Q: The target is an Imm33 domain-containing immunity protein from Bacteroidota: MASFFSDKKSSTSPQKAFKESNDTAVFTTKFVLDDKKEITYVTHESDDGAWQFFSDDEFMDFEKVAKVVGLGEIIERDRTVLELADMPIGHYAYRKNISDKWTVQRQEE

The starting nanobody, numbered sequentially like the target, is: QLQLVESGGGLVQAGGSMRLSCAASRNVDNYRVGWHRQAPGKQRELVAKIFGTLTNYADSVKGRFTISRDNTKNTVYLQMNSLKVEDTAVYYCAAFRKSSGDYYWGQGTQVTVSS

A: All structures and binding effects here are computed predictions, not measurements.

Q: What does N30E do?

A: Computed binding goes up sharply, and this candidate becomes the reference. In CDR1, Asn30 only rests against target Tyr92. The longer glutamate also hydrogen-bonds to target Tyr41 and Gln107, which may outweigh the like charge of target Glu45 nearby and two lost binder links to target Glu58.

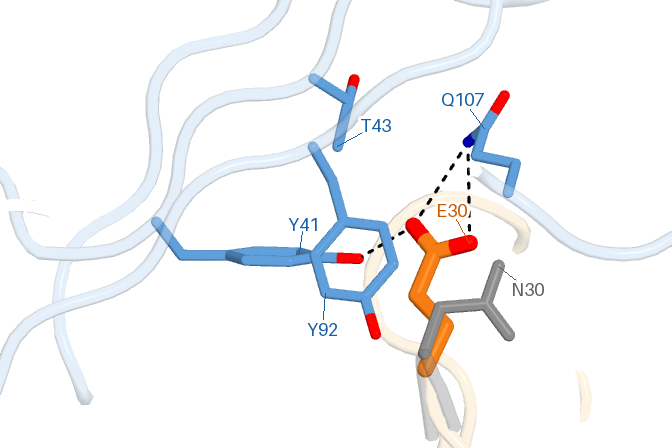
N30E, old side chain gray and new orange, with target Tyr41, Tyr92 and Gln107 in blue. Here and below, any dashes link polar atoms that lie close in one sampled model; some don't hold up in repeat predictions, and the text doesn't count them.

Q: What about G52L with S99L?

A: The pair is far less likely to bind, by the model. Gly52 in CDR2 grazes target Tyr94, while Ser99 in CDR3 contacts target Tyr41 and Gln52. Leucines might crowd these spots, but the candidate cannot be placed reliably enough to tell.

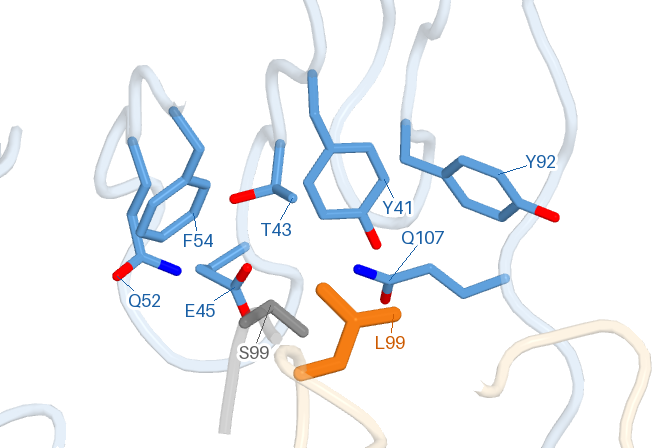
S99L with target Tyr41, Thr43 and Gln52.

Q: And F96H, in CDR3?

A: It is expected to help, and joins the reference. Both rings lie against target Phe59, so the contacts do not explain the gain.

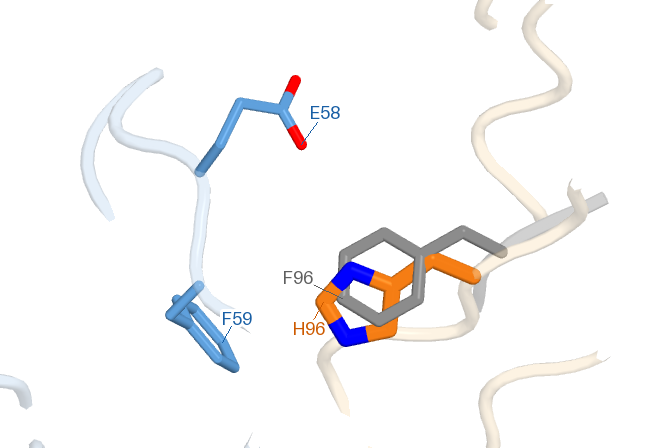
F96H with target Glu58 and Phe59.

Q: How do E30M and R97L fare together?

A: They are computed to be strongly unfavorable. Methionine still touches target Tyr92 and Gln107 but loses glutamate's hydrogen bonds. In CDR3, Arg97 brushes target Glu45 and Gln107, whereas leucine finds no lasting partner. Either change could be responsible.

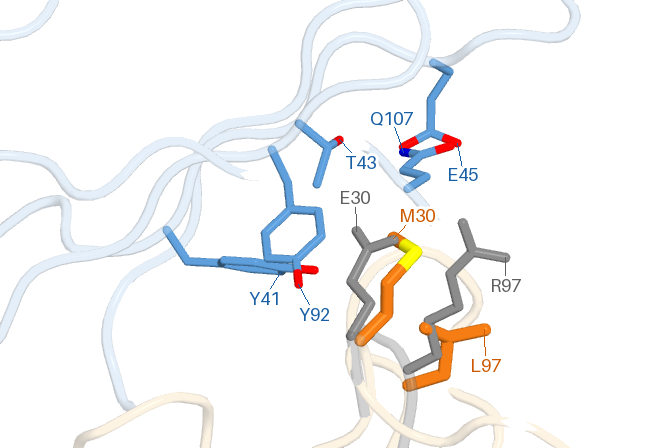
E30M and R97L with target Tyr41, Glu45, Tyr92 and Gln107.

Q: What happens with F51A?

A: The nanobody is predicted to bind much more weakly. Phe51 in CDR2 nestles against target Tyr41, Tyr92 and Tyr94, while alanine scarcely reaches Tyr94. This aromatic patch apparently needs a large side chain to cover it.

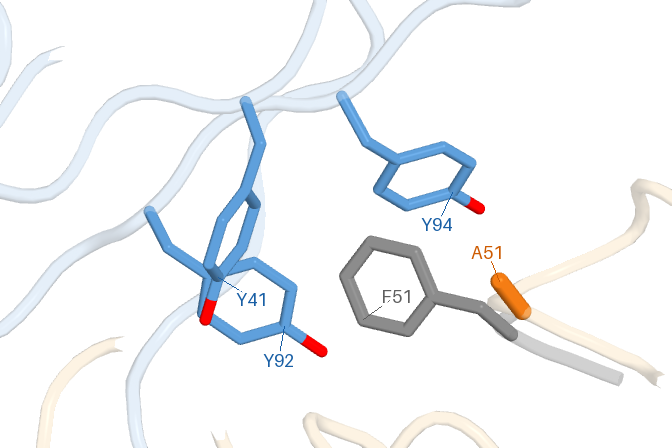
F51A with target Tyr41, Tyr92 and Tyr94.

Q: And N56D with K98R?

A: This candidate is predicted to bind more tightly and becomes the reference. Like lysine, Arg98 in CDR3 lies against target Tyr41, Phe54 and Phe59, though it keeps only the Ser55 bond among lysine's hydrogen bonds to the target backbone. In CDR2, Asn56 has no stable contact, and its replacement sits near the like-charged target Asp56. Meanwhile, binder Arg32 gains a salt bridge to target Glu58 and a hydrogen bond to the target's Asp56 backbone. Those may contribute, but neither change can be credited alone.

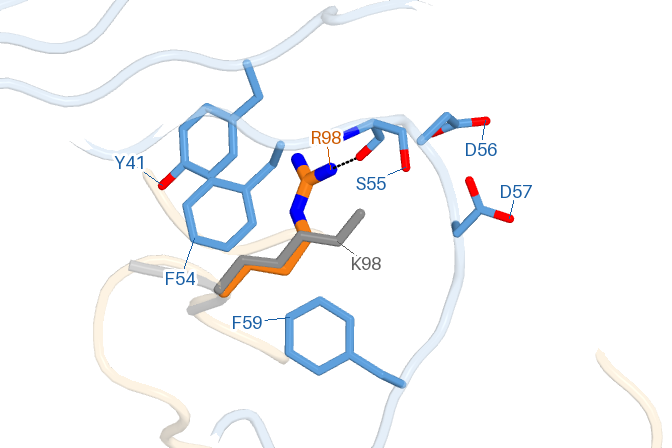
K98R with target Tyr41, Phe54, Ser55 and Phe59.

Q: What comes of D29V plus R98F?

A: Computed binding falls steeply. In CDR1, Val29 trades a backbone hydrogen bond with target Tyr92 for contact with target Glu108. Phe98 keeps arginine's aromatic neighbors but cannot bond to target Ser55. Either polar loss could matter.

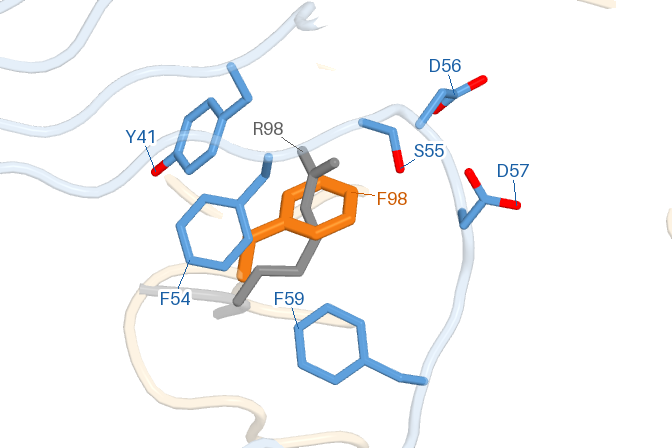
R98F with target Tyr41, Phe54, Ser55 and Phe59.

Q: How about F51S with H96F?

A: Together they are expected to hurt badly. Ser51 gives up nearly all contact with the target's tyrosine patch, while Phe96 keeps target Phe59 and adds Glu58. The resemblance to F51A points to the missing ring at 51.

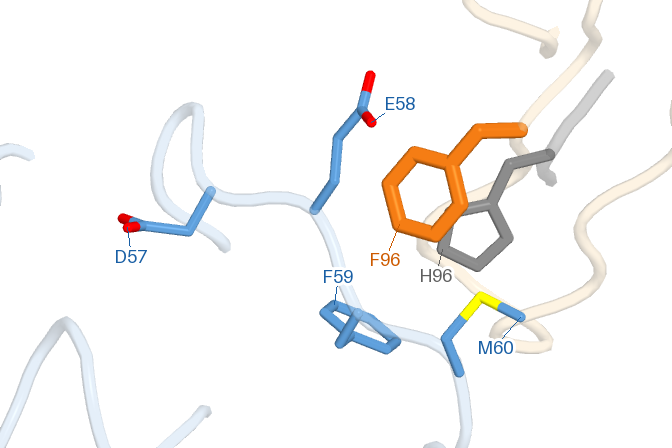
H96F with target Glu58 and Phe59.

Q: What if E30N restores the starting asparagine?

A: Computed binding is about level, and the reference keeps Glu30. Asparagine loses the hydrogen bonds to target Tyr41 and Gln107 but finds one to the target's Glu108 backbone and avoids the like charge of Glu45. That trade may explain why glutamate's earlier advantage fades in this background.

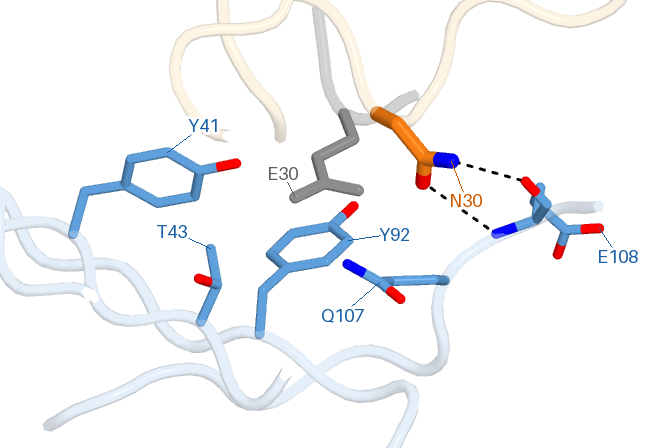
E30N with target Tyr41, Gln107 and Glu108.

Q: And R32K, in CDR1?

A: Predicted binding hardly moves, so Arg32 stays. Both side chains form salt bridges with target Asp56 and Glu58, suggesting that positive charge is what this acidic loop needs.

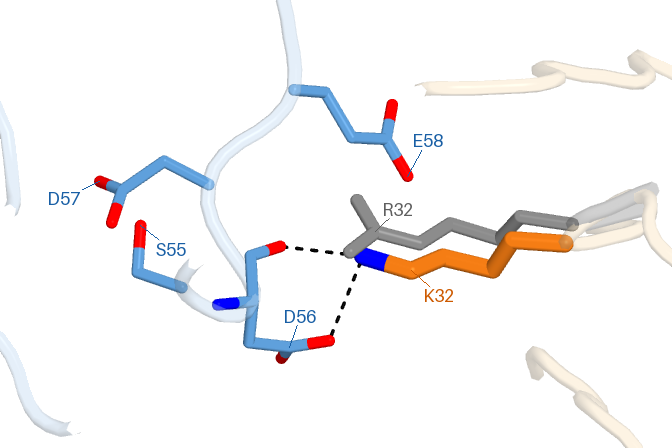
R32K with target Asp56 and Glu58.

Q: What does R97Y do?

A: By the model, it makes binding far less likely. Arg97 only skims target Gln107, and tyrosine holds no contact. Binder Phe51 also loses target Tyr92, but the contacts leave so large a drop mostly unexplained.

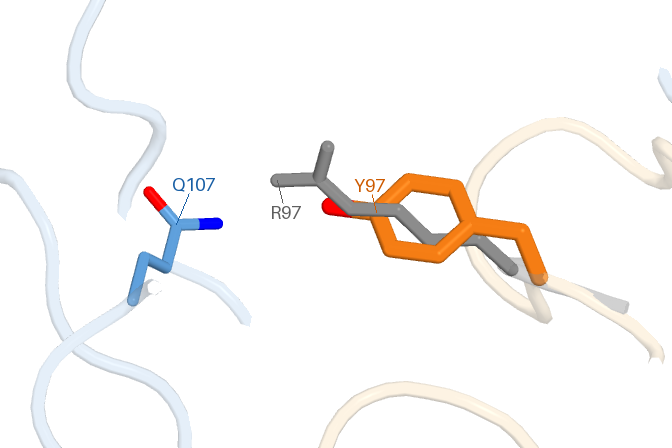
R97Y with target Gln107.

Q: How does T53Y fare, in CDR2?

A: It is computed to be roughly neutral and is not kept. The backbone hydrogen bond to target Tyr94 persists. The ring adds packing against target Tyr94 and Thr103 and a hydrogen bond to the latter, with no evident benefit.

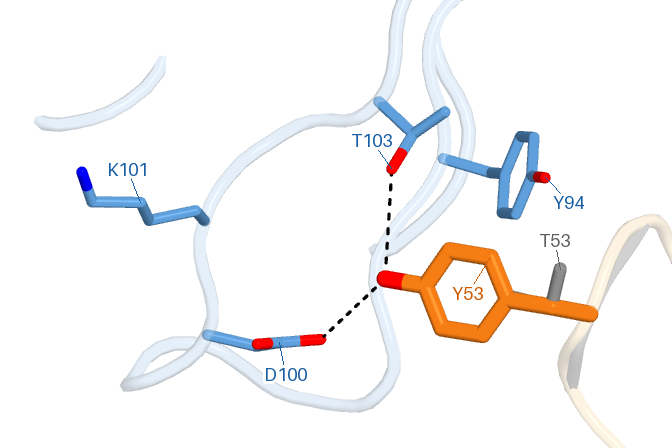
T53Y with target Tyr94 and Thr103.

Q: What about L54Y with Y103S?

A: Computed binding goes down. In CDR2, Tyr54 retains leucine's contacts with target Tyr94, Arg95 and Lys96, adding hydrogen bonds to Asp100 and the Lys96 backbone. However, Ser103 in CDR3 hardly reaches target Met60, where tyrosine rests, and binder Lys49, Phe51 and Thr53 each lose an interaction. The cost could come from either change.

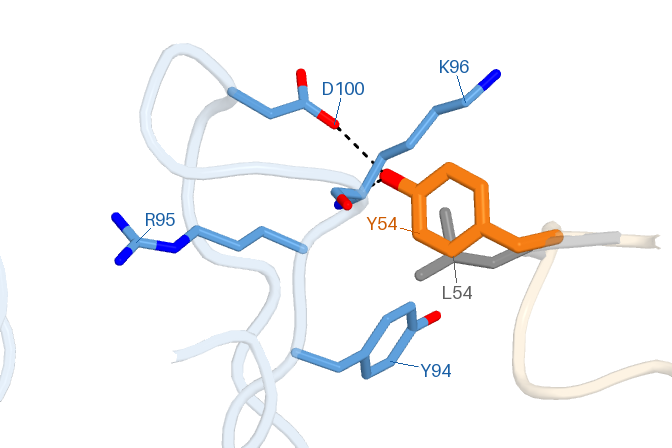
L54Y with target Tyr94, Arg95, Lys96 and Asp100.

Q: And H96F alone?

A: It is expected to make little difference, and His96 stays. Phenylalanine keeps target Phe59 and adds Glu58, while other contacts shift both ways. Histidine's earlier edge thus seems to depend on context, and F51S looks responsible for the drop when paired with H96F.

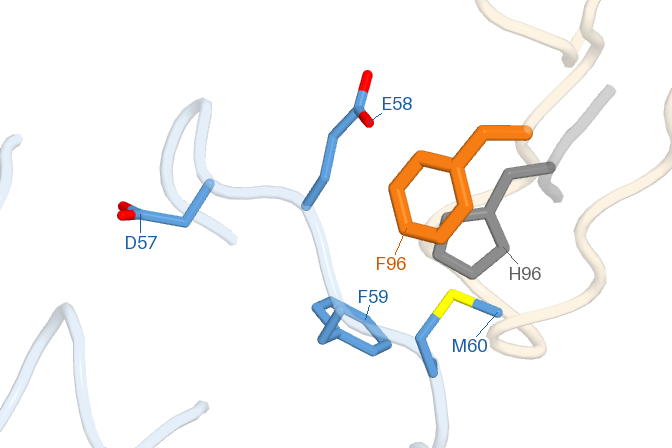
H96F with target Glu58, Phe59 and Met60.

Q: What happens with L54W?

A: The candidate is predicted to bind more weakly. Tryptophan keeps target Lys96 and reaches target Asp56, but leaves Tyr94 and Arg95. As in the L54Y candidate, binder Phe51 loses target Tyr92 and binder Thr53 loses its backbone bond, so a bulky ring may displace CDR2.

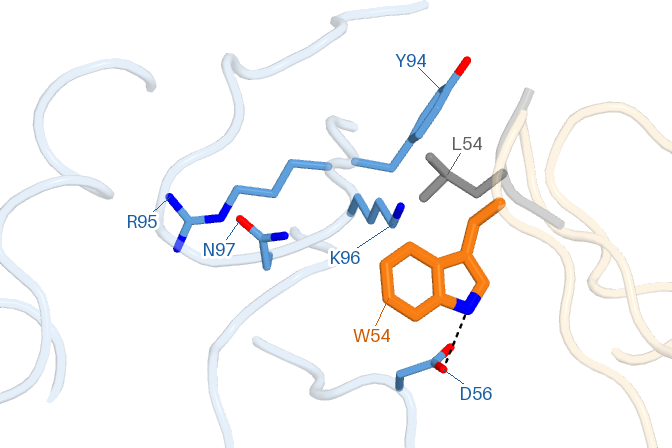
L54W with target Asp56, Tyr94, Arg95 and Lys96.

Q: And S99F?

A: That is computed to be highly unfavorable. Serine touches target Thr43 and makes a backbone hydrogen bond to target Gln52. Phenylalanine instead leans on target Gln52 and Phe54, and binder His96 loses target Phe59. Together with the S99L candidate, this suggests little room here.

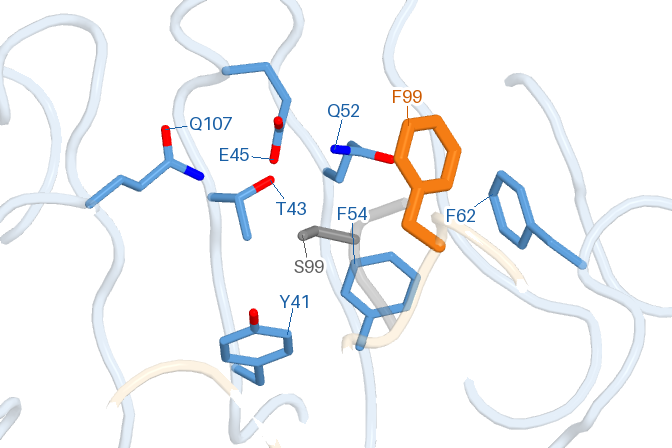
S99F with target Thr43, Gln52 and Phe54.

Q: Which candidate ranks highest overall?

A: The one carrying N30E, N56D, F96H and K98R, which is predicted to bind far more tightly than the start, with a confidently modelled interface: QLQLVESGGGLVQAGGSMRLSCAASRNVDEYRVGWHRQAPGKQRELVAKIFGTLTDYADSVKGRFTISRDNTKNTVYLQMNSLKVEDTAVYYCAAHRRSSGDYYWGQGTQVTVSS

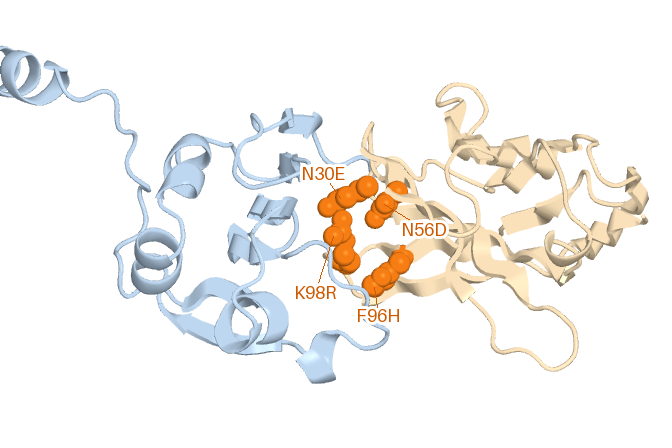
The final complex, target pale blue and binder pale orange, with side chains that differ from the start as orange spheres.

Q: What does this target want from a binder?

A: The predictions favor Phe51 covering the target's Tyr41, Tyr92 and Tyr94, with a medium-sized hydrophobic residue, binder Leu54, alongside. They favor positive charges at binder positions 32 and 49 facing target Asp56 and Glu58, with arginine or lysine serving at 32. At 98, they favor a long, basic side chain that lies along the target's aromatic rings and bonds to its Ser55 backbone.

Binder position 30 appears to suit a hydrogen-bonding side chain, and 96 takes histidine or phenylalanine in the final background. The predictions also favor keeping Ser99 and Arg97, although the arginine's role is unclear. They argue against shrinking 51, placing large rings at 54 or 99, and swapping both Asp29 and Arg98 for hydrophobic residues.